# Fitting a helical minibinder to a TRAM domain protein

How does a binder grip a surface where oily side chains sit among charges and exposed backbone? That is the problem posed by this site on a TRAM domain-containing protein from Yersiniaceae. Covering its strands and loops shields greasy groups from water, but also strips water from polar groups, which then need new partners.

Target sequence: MDEALFERALTLLTPAPQSGDRVLLVTVPTGTPPESHQLVVRITGLNAGHYVGEVVETDVIEPPAQPGKYRPGEEVIFLREHVQGRVG

Starting binder, 89 residues: SFSKRQRIYTKLWANSVKEIVDQADITDDEKKELKDKVDEVVAAGSFAPAAKPLKELADLVEKILTKEGLKDAKDNLLRSIENAYNFLQ

Computed backbone of the complex, before any changes:
């Protein structure tokens, strides 16, 4: 089983987010040097028990000032427990 | 003192906890009491001053969320507090 791409939230987001919601994800630090990204994702649906969403906005948490690995418009797949919060 | 990562995650934690509290069938005064304690954790700045308000928050959750219909919210909040405690330690 591949390692998870996203960090698990400290709190399970409640109520569960729905299609159309904008949510925040944080990627597991990877690479050399390690980078972690904060992603704003718009949920577009549910596929095989996972959320599917479109990246709307990205930012690099650590280290800062590198071009992001993710770009707006990319599709991501994630679990409820990866959702760090809602974005208004 | 809290690292940048700890500050980011503590704020995200606080927002999510407050959402659960706001949805719970408890009084406005009880919601405020819980949310004020969450704010104390965010403001603590390091684990040593955060440890007491985290324990107090857990105690308040146990005291306030006593109805059978609130068990899932209570369990989520207690797990969330434990996760924050361990993360910040």
């Amino acid at each position: 089983m591949d390692e998870a791409l996203f960090e698990r939230a400290l709190t399970l987001l409640t109520p569960a987010p729905q299609s159309g919601d904008r949510v925040l994800l944080v990627t597991v630090p990877t690479g050399t040097p390690p980078e972690s990204h904060q992603l704003v994702v718009r949920i577009t649906g549910l596929n095989a028990g996972h959320y599917v969403g479109e990246v709307v906005e990205t930012d690099v948490i650590e280290p800062p000032a590198q071009p992001g690995k993710y770009r707006p418009g990319e599709e991501v797949i994630f679990l409820r427990e990866h959702v760090q919060g809602r974005v208004g | 003192s809290f690292s940048k990562r700890q500050r980011i995650y503590t704020k995200l934690w606080a927002n999510s906890v407050k959402e659960i509290v706001d949805q719970a069938d408890i009084t406005d005064d009880e919601k405020k009491e819980l949310k004020d304690k969450v704010d104390e954790v965010v403001a603590a700045g390091s684990f040593a001053p955060a440890a007491k308000p985290l324990k107090e928050l857990a105690d308040l959750v146990e005291k306030i969320l006593t109805k059978e219909g609130l068990k899932d919210a209570k369990d989520n909040l207690l797990r969330s507090i434990e996760n924050a405690y361990n993360f910040l330690q």

All structures and binding effects here are computed, not measured. Each mutant is built on the current lead, the best design so far, and compared with it. Target residues are labelled as such, and all others belong to the binder, which meets the site with helices 1 and 4.

## Salt bridges and hydrogen bonds across the site

Q: R5 on helix 1 forms a salt bridge with target E7, and S80 on helix 4 hydrogen-bonds to target T11. Do R to Y at position 5 and S to H at position 80 affect binding at all?

A: Yes, they greatly weaken predicted binding, and no reliable pose emerges. The lost charge pair or a histidine crowding target T11 could be responsible.

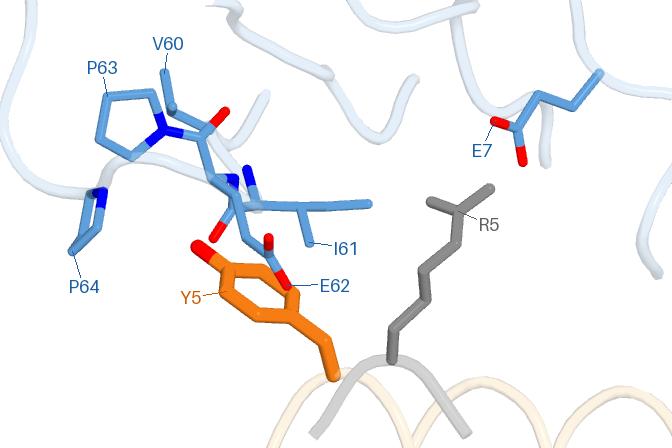
R to Y at position 5, overlaid on the earlier pose, with the old side chain gray, the new one orange and target residues including E7 and E62 blue. In every panel, a dashed line is a polar contact in that particular model; only those that persist from model to model count as bonds in the text.

Q: E19 pairs with target R86, while N83 rests on target L10 and hydrogen-bonds to its backbone. Do E to K at position 19 and N to M at position 83 cost anything?

A: Yes, much of the predicted binding is lost, and the binder's placement becomes uncertain. Lysine probably repels the arginine, and methionine cannot replace the amide's hydrogen bond.

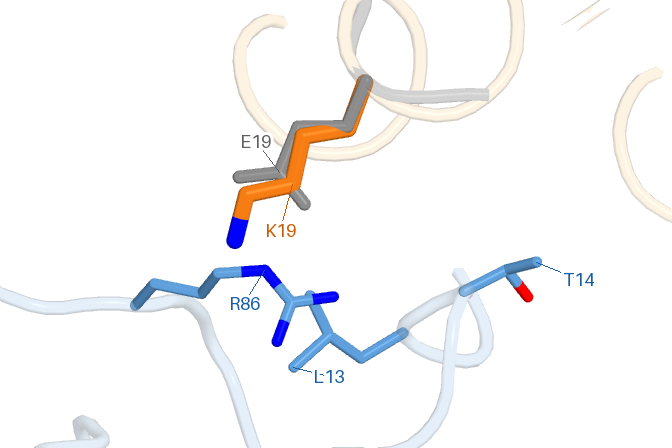
E to K at position 19, overlaid on the earlier pose near target T14 and R86.

Q: Y9 hydrogen-bonds to target E7 and leans on target Q84, while A84 grazes target L10. How do Y to K at position 9 and A to L at position 84 compare with the current lead?

A: This mutant is predicted to outperform it and becomes the current lead. K9 forms a salt bridge with target E7, bonds to the backbone of target R8 and touches target L10. L84 still only grazes, and I20 leaves target T14. The contacts suggest that lysine drives the gain, though neither substitution is tested alone.

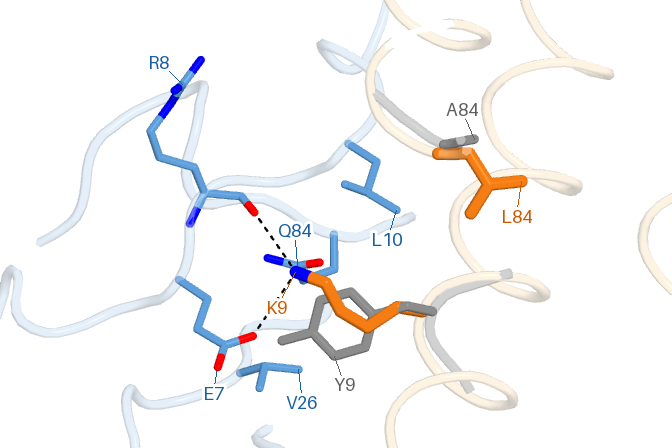
Y to K at position 9 and A to L at position 84, with target E7, R8 and L10.

## Helix 4 beside the target loop

Q: N76 hydrogen-bonds to target T14 and the backbone of target L12, while R79 has no steady target partner. After N to Y at position 76 and R to L at position 79, does binding go down?

A: Yes, predicted binding falls steeply. Y76 merely brushes those residues, L79 stays unengaged, and E19 loses target R86. New contacts from K4, R5 and L84 apparently cannot repay the lost polar bonds.

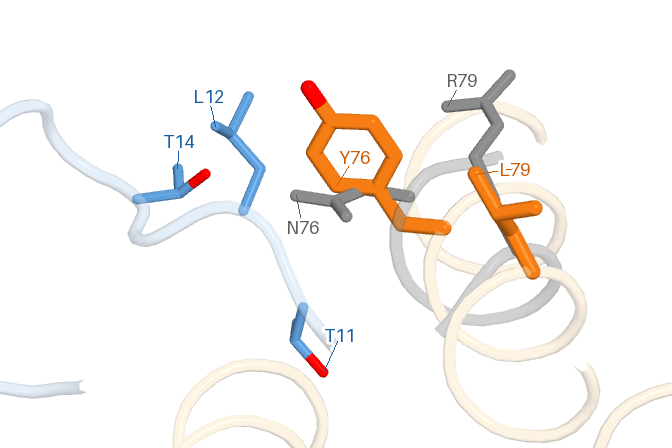
N to Y at position 76 and R to L at position 79, with target T11, L12 and T14.

Q: W13 lies against target L10, and N76 bonds to the same loop. Do W to F at position 13 and N to F at position 76 make a better, worse or equivalent binder?

A: A far worse one, by prediction, with no dependable pose. Phenylalanine offers less surface than tryptophan and lacks asparagine's hydrogen-bonding groups, so either substitution could hurt.

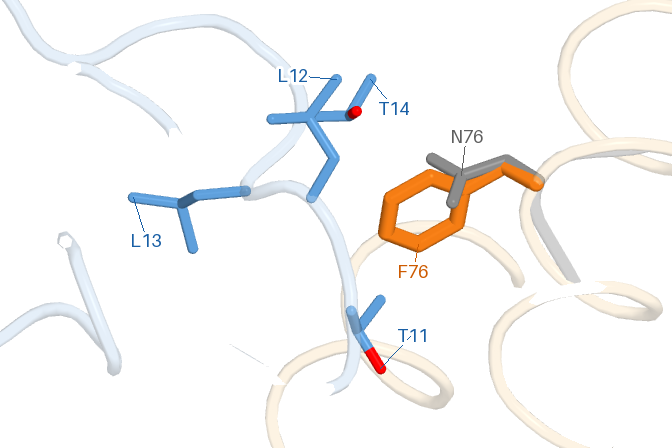
N to F at position 76, overlaid on the earlier pose near target L12 and T14.

## Helix 1 and the contacts around target T11

Q: I8 touches target I61, and S16 sits against target T11. What do I to F at position 8 and S to E at position 16 do to recognition?

A: Predicted recognition suffers. F8 adds contacts with target V26 and Q38, and E16 still touches target T11, but E19 loses its salt bridge. A longer, charged side chain may fit poorly at position 16.

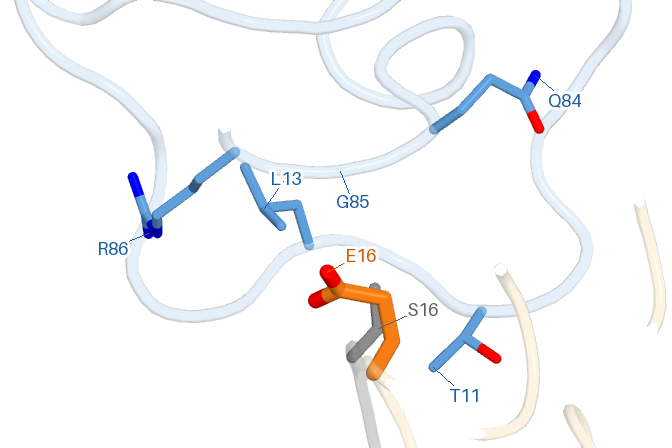
S to E at position 16, with target T11, Q84 and R86.

Q: S16 contacts target T11, which V17 just brushes. Do S to Y at position 16 and V to N at position 17 change binding?

A: Yes, modelled binding weakens sharply. Y16 keeps the contact and N17 has no steady one. K4 gains target D59 and I61, but W13 and E19 lose their partners, suggesting that the bulky ring displaces helix 1.

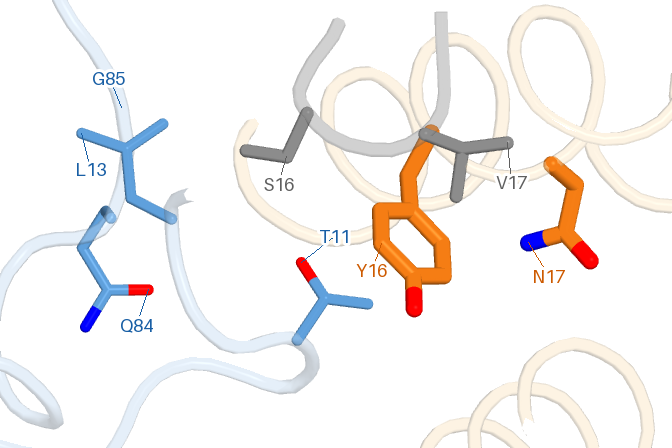
S to Y at position 16 and V to N at position 17, with target T11, L13 and Q84.

Q: R5 pairs with target E7, and L12 rests on target L24 and Q84. Is there a cost to R to S at position 5 with L to Y at position 12?

A: No, predicted binding roughly holds, and the current lead stays. S5 trades the salt bridge for a backbone hydrogen bond to target E62, while Y12 keeps both contacts and adds target G85. Gains and losses may cancel.

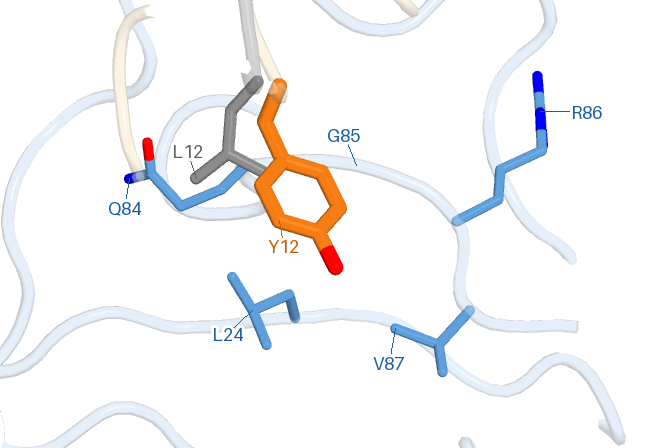
L to Y at position 12, with target L24, Q84 and G85.

Q: S80 bonds to target T11, and F87 covers target L10. How do S to T at position 80 and F to I at position 87 measure up?

A: They are expected to underperform the current lead badly, and give no trustworthy pose. Threonine's extra methyl may crowd a close contact, or isoleucine may cover the leucine less well than a ring.

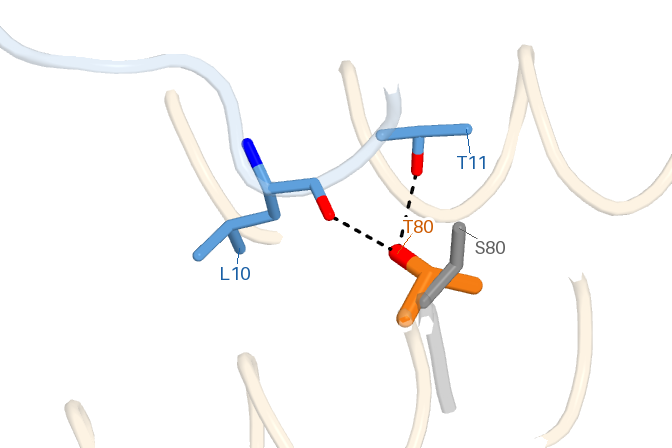
S to T at position 80, with target L10 and T11.

Q: L12 contacts target L24 and Q84, while A48 on helix 3 has no steady target contact. Does binding drop after L to A at position 12 and A to K at position 48?

A: No, predicted binding rises, and both substitutions carry forward. A12 keeps only target Q84 and K48 remains unengaged, but K4 gains a salt bridge with target D59 and L84 settles onto target L10. Alanine may let helix 1 reseat, although tyrosine was tolerated here, so size alone does not explain it.

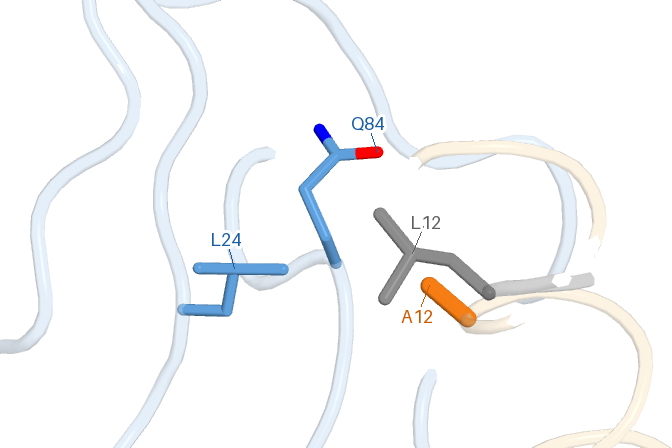
L to A at position 12, with target L24 and Q84.

Q: S80 bonds to target T11, and L84 now touches target L10. Is a mutant with S to F at position 80 and L to Y at position 84 better, worse or equivalent?

A: It is predicted to be much worse. F80 touches target T11 and L12 without the hydrogen bond, and Y84 hardly reaches target L10. Histidine, threonine and phenylalanine at position 80 all accompany large losses, suggesting a preference for small serine, though each comes with another substitution.

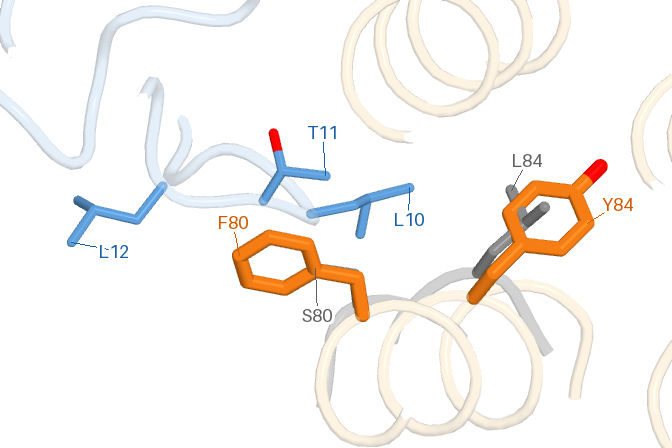
S to F at position 80 and L to Y at position 84, with target L10, T11 and L12.

## Helix 1 from target D59 to target R86

Q: K4 pairs with target D59 and contacts target V60 and I61, while K9 pairs with target E7. How do K to R at position 4 and K to E at position 9 affect recognition?

A: Computed recognition suffers severely, leaving no convincing pose. Arginine preserves the charge at position 4, so repulsion between E9 and target E7 is the likelier cause.

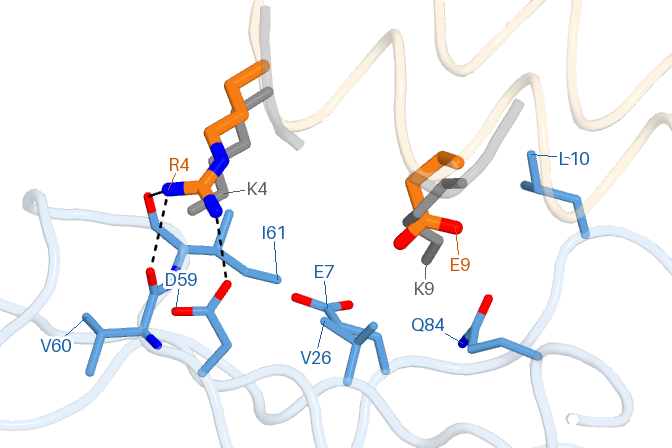
K to R at position 4 and K to E at position 9, with target E7, D59 and I61.

Q: K9 engages target E7, R8 and L10, while R79 lacks a steady target contact. Do K to L at position 9 and R to L at position 79 do anything to binding?

A: Yes, they strengthen predicted binding, and this mutant becomes the current lead. L9 lies on target V26 and Q84, while L79 stays unengaged. R5 adds hydrogen bonds to target S36 and the backbone of target T27, plus contact with target P29. Because R5 also pairs with target E7, lysine's charge may be dispensable.

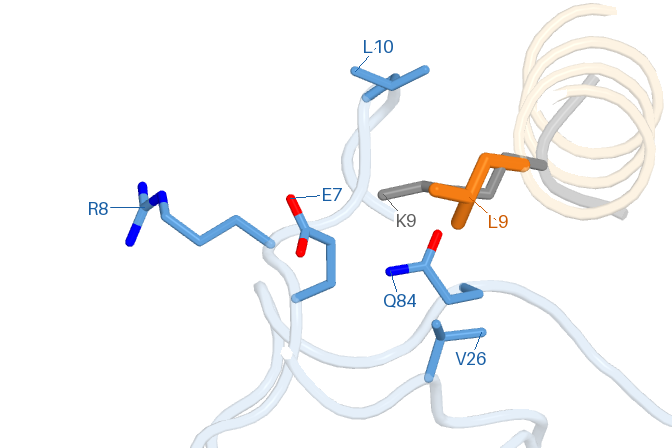
K to L at position 9, with target E7, V26 and Q84.

Q: A12 touches target Q84, and E19 pairs with target R86. Do we pay for A to L at position 12 and E to D at position 19?

A: Yes, with a large predicted loss. L12 still touches target Q84, but D19 has no steady partner, and K4 and R5 lose their bonds to target backbone. Aspartate is probably too short to reach the arginine, and restoring leucine may add to the damage.

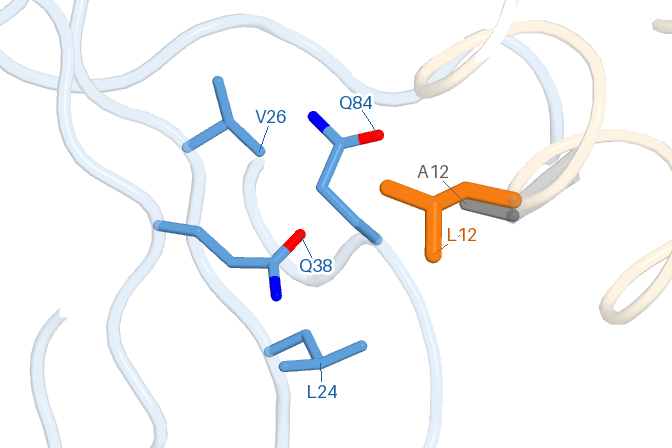
A to L at position 12, with target L24, V26 and Q84.

Q: R5 engages target E7, T27, P29, S36 and I61, and F87 covers target L10. How do R to V at position 5 and F to R at position 87 fare against the current lead?

A: They are predicted to fall far behind. V5 makes only glancing contacts, while R87 keeps target L10 and pairs with target E7. That replacement salt bridge apparently cannot make up for the wider network around R5.

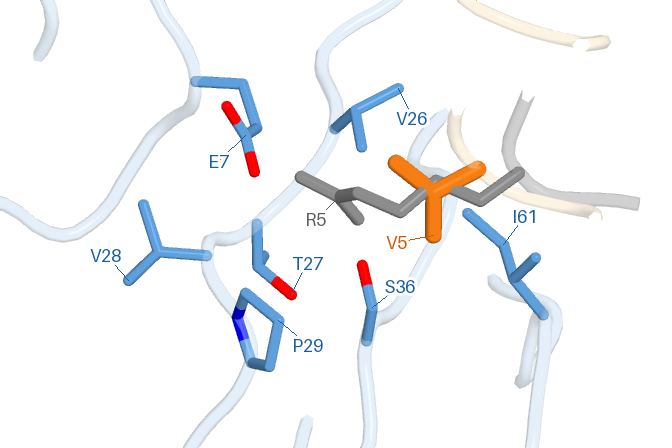
R to V at position 5, with target E7, T27, P29 and S36.

Q: L9 rests on target V26 and Q84, while K55 on helix 3 has no steady target partner. Does binding decline with L to R at position 9 and K to E at position 55?

A: No, predicted binding stays about level, and the current lead is kept. R9 touches target E7 and L10 and hydrogen-bonds to target Q84 and the backbone of target R8, plausibly offsetting leucine's lost packing. E55 remains unengaged.

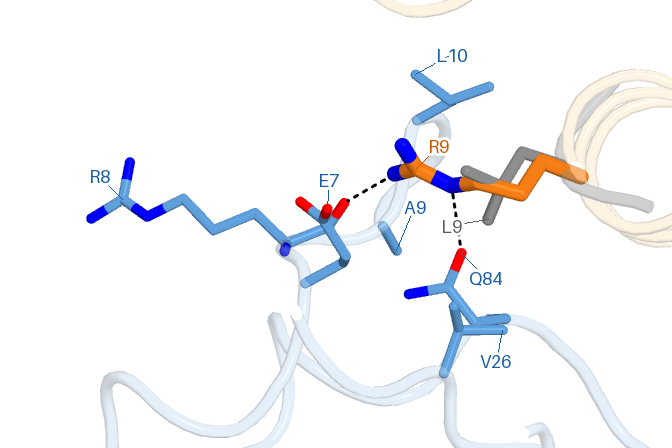
L to R at position 9, with target E7, R8, L10 and Q84.

Q: S16 touches target T11 and bonds to the backbone of target Q84, while E19 pairs with target R86. Do S to N at position 16 and E to S at position 19 leave the binder better, worse or equivalent?

A: Worse, in the prediction. N16 bonds to the backbone of both target T11 and Q84, but S19 only skims target T14. The missing salt bridge probably outweighs the added hydrogen bond.

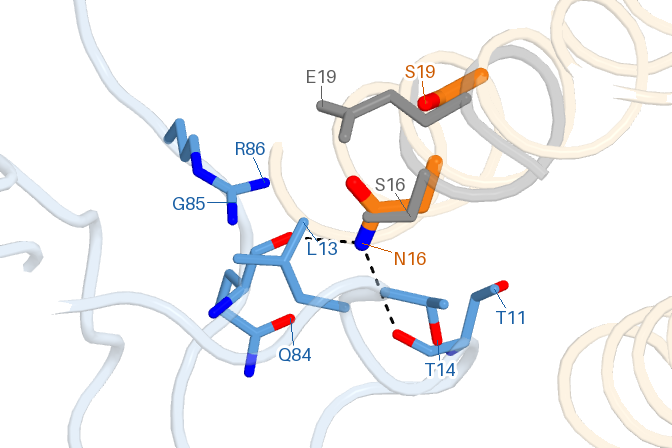
S to N at position 16 and E to S at position 19, with target T11, Q84 and R86.

Q: L9 contacts target V26 and Q84, and W13 covers target L10. What happens to recognition with L to R at position 9 and W to F at position 13?

A: Modelled recognition suffers greatly. R9 engages target E7, R8 and L10, but F13 scarcely reaches target L10 and T11. Since R9 is tolerated in an earlier mutant of this lead, losing tryptophan's broad ring is the likely cause.

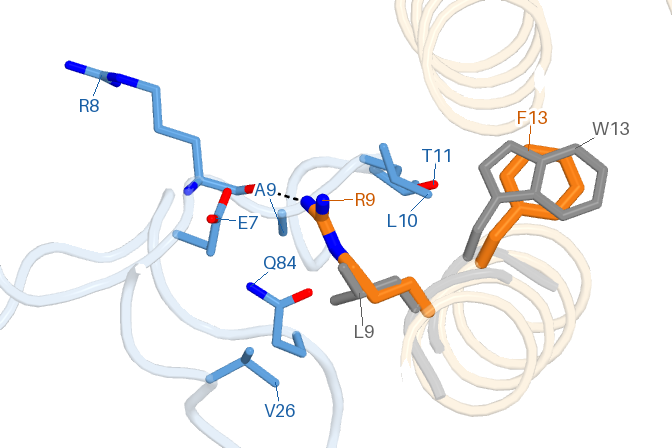
L to R at position 9 and W to F at position 13, with target E7, L10 and T11.

## The whole interface

The best design carries Y to L at position 9 (by way of lysine), L to A at position 12, A to K at position 48, R to L at position 79 and A to L at position 84. Its interface is modelled with confidence, and it is predicted to bind far better than the starting binder.

Final sequence: SFSKRQRILTKAWANSVKEIVDQADITDDEKKELKDKVDEVVAAGSFKPAAKPLKELADLVEKILTKEGLKDAKDNLLLSIENLYNFLQ

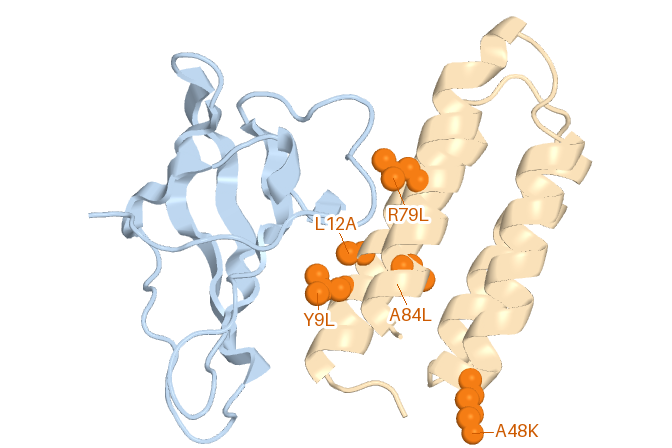
The final complex, with the target pale blue, the binder pale orange and side chains that differ from the start as orange spheres.

What does this target want? Substitutions come in pairs here, so preferences at single positions are inferences. The predictions favor complementary charges along helix 1: K4 for target D59, R5 for target E7 and nearby hydrogen-bond partners, and a glutamate at position 19 long enough to reach target R86. Between them, they favor I8 against target I61, leucine or arginine at position 9, and small side chains at positions 12 and 16.

Along the target loop, the predictions favor W13 and F87 around target L10, with N83 bonding to its backbone and S80 to target T11. They argue against an acid at position 9, a smaller ring at 13, a shortened or positive side chain at 19, and aromatic bulk in place of the compact polar residues at 16, 76 and 80.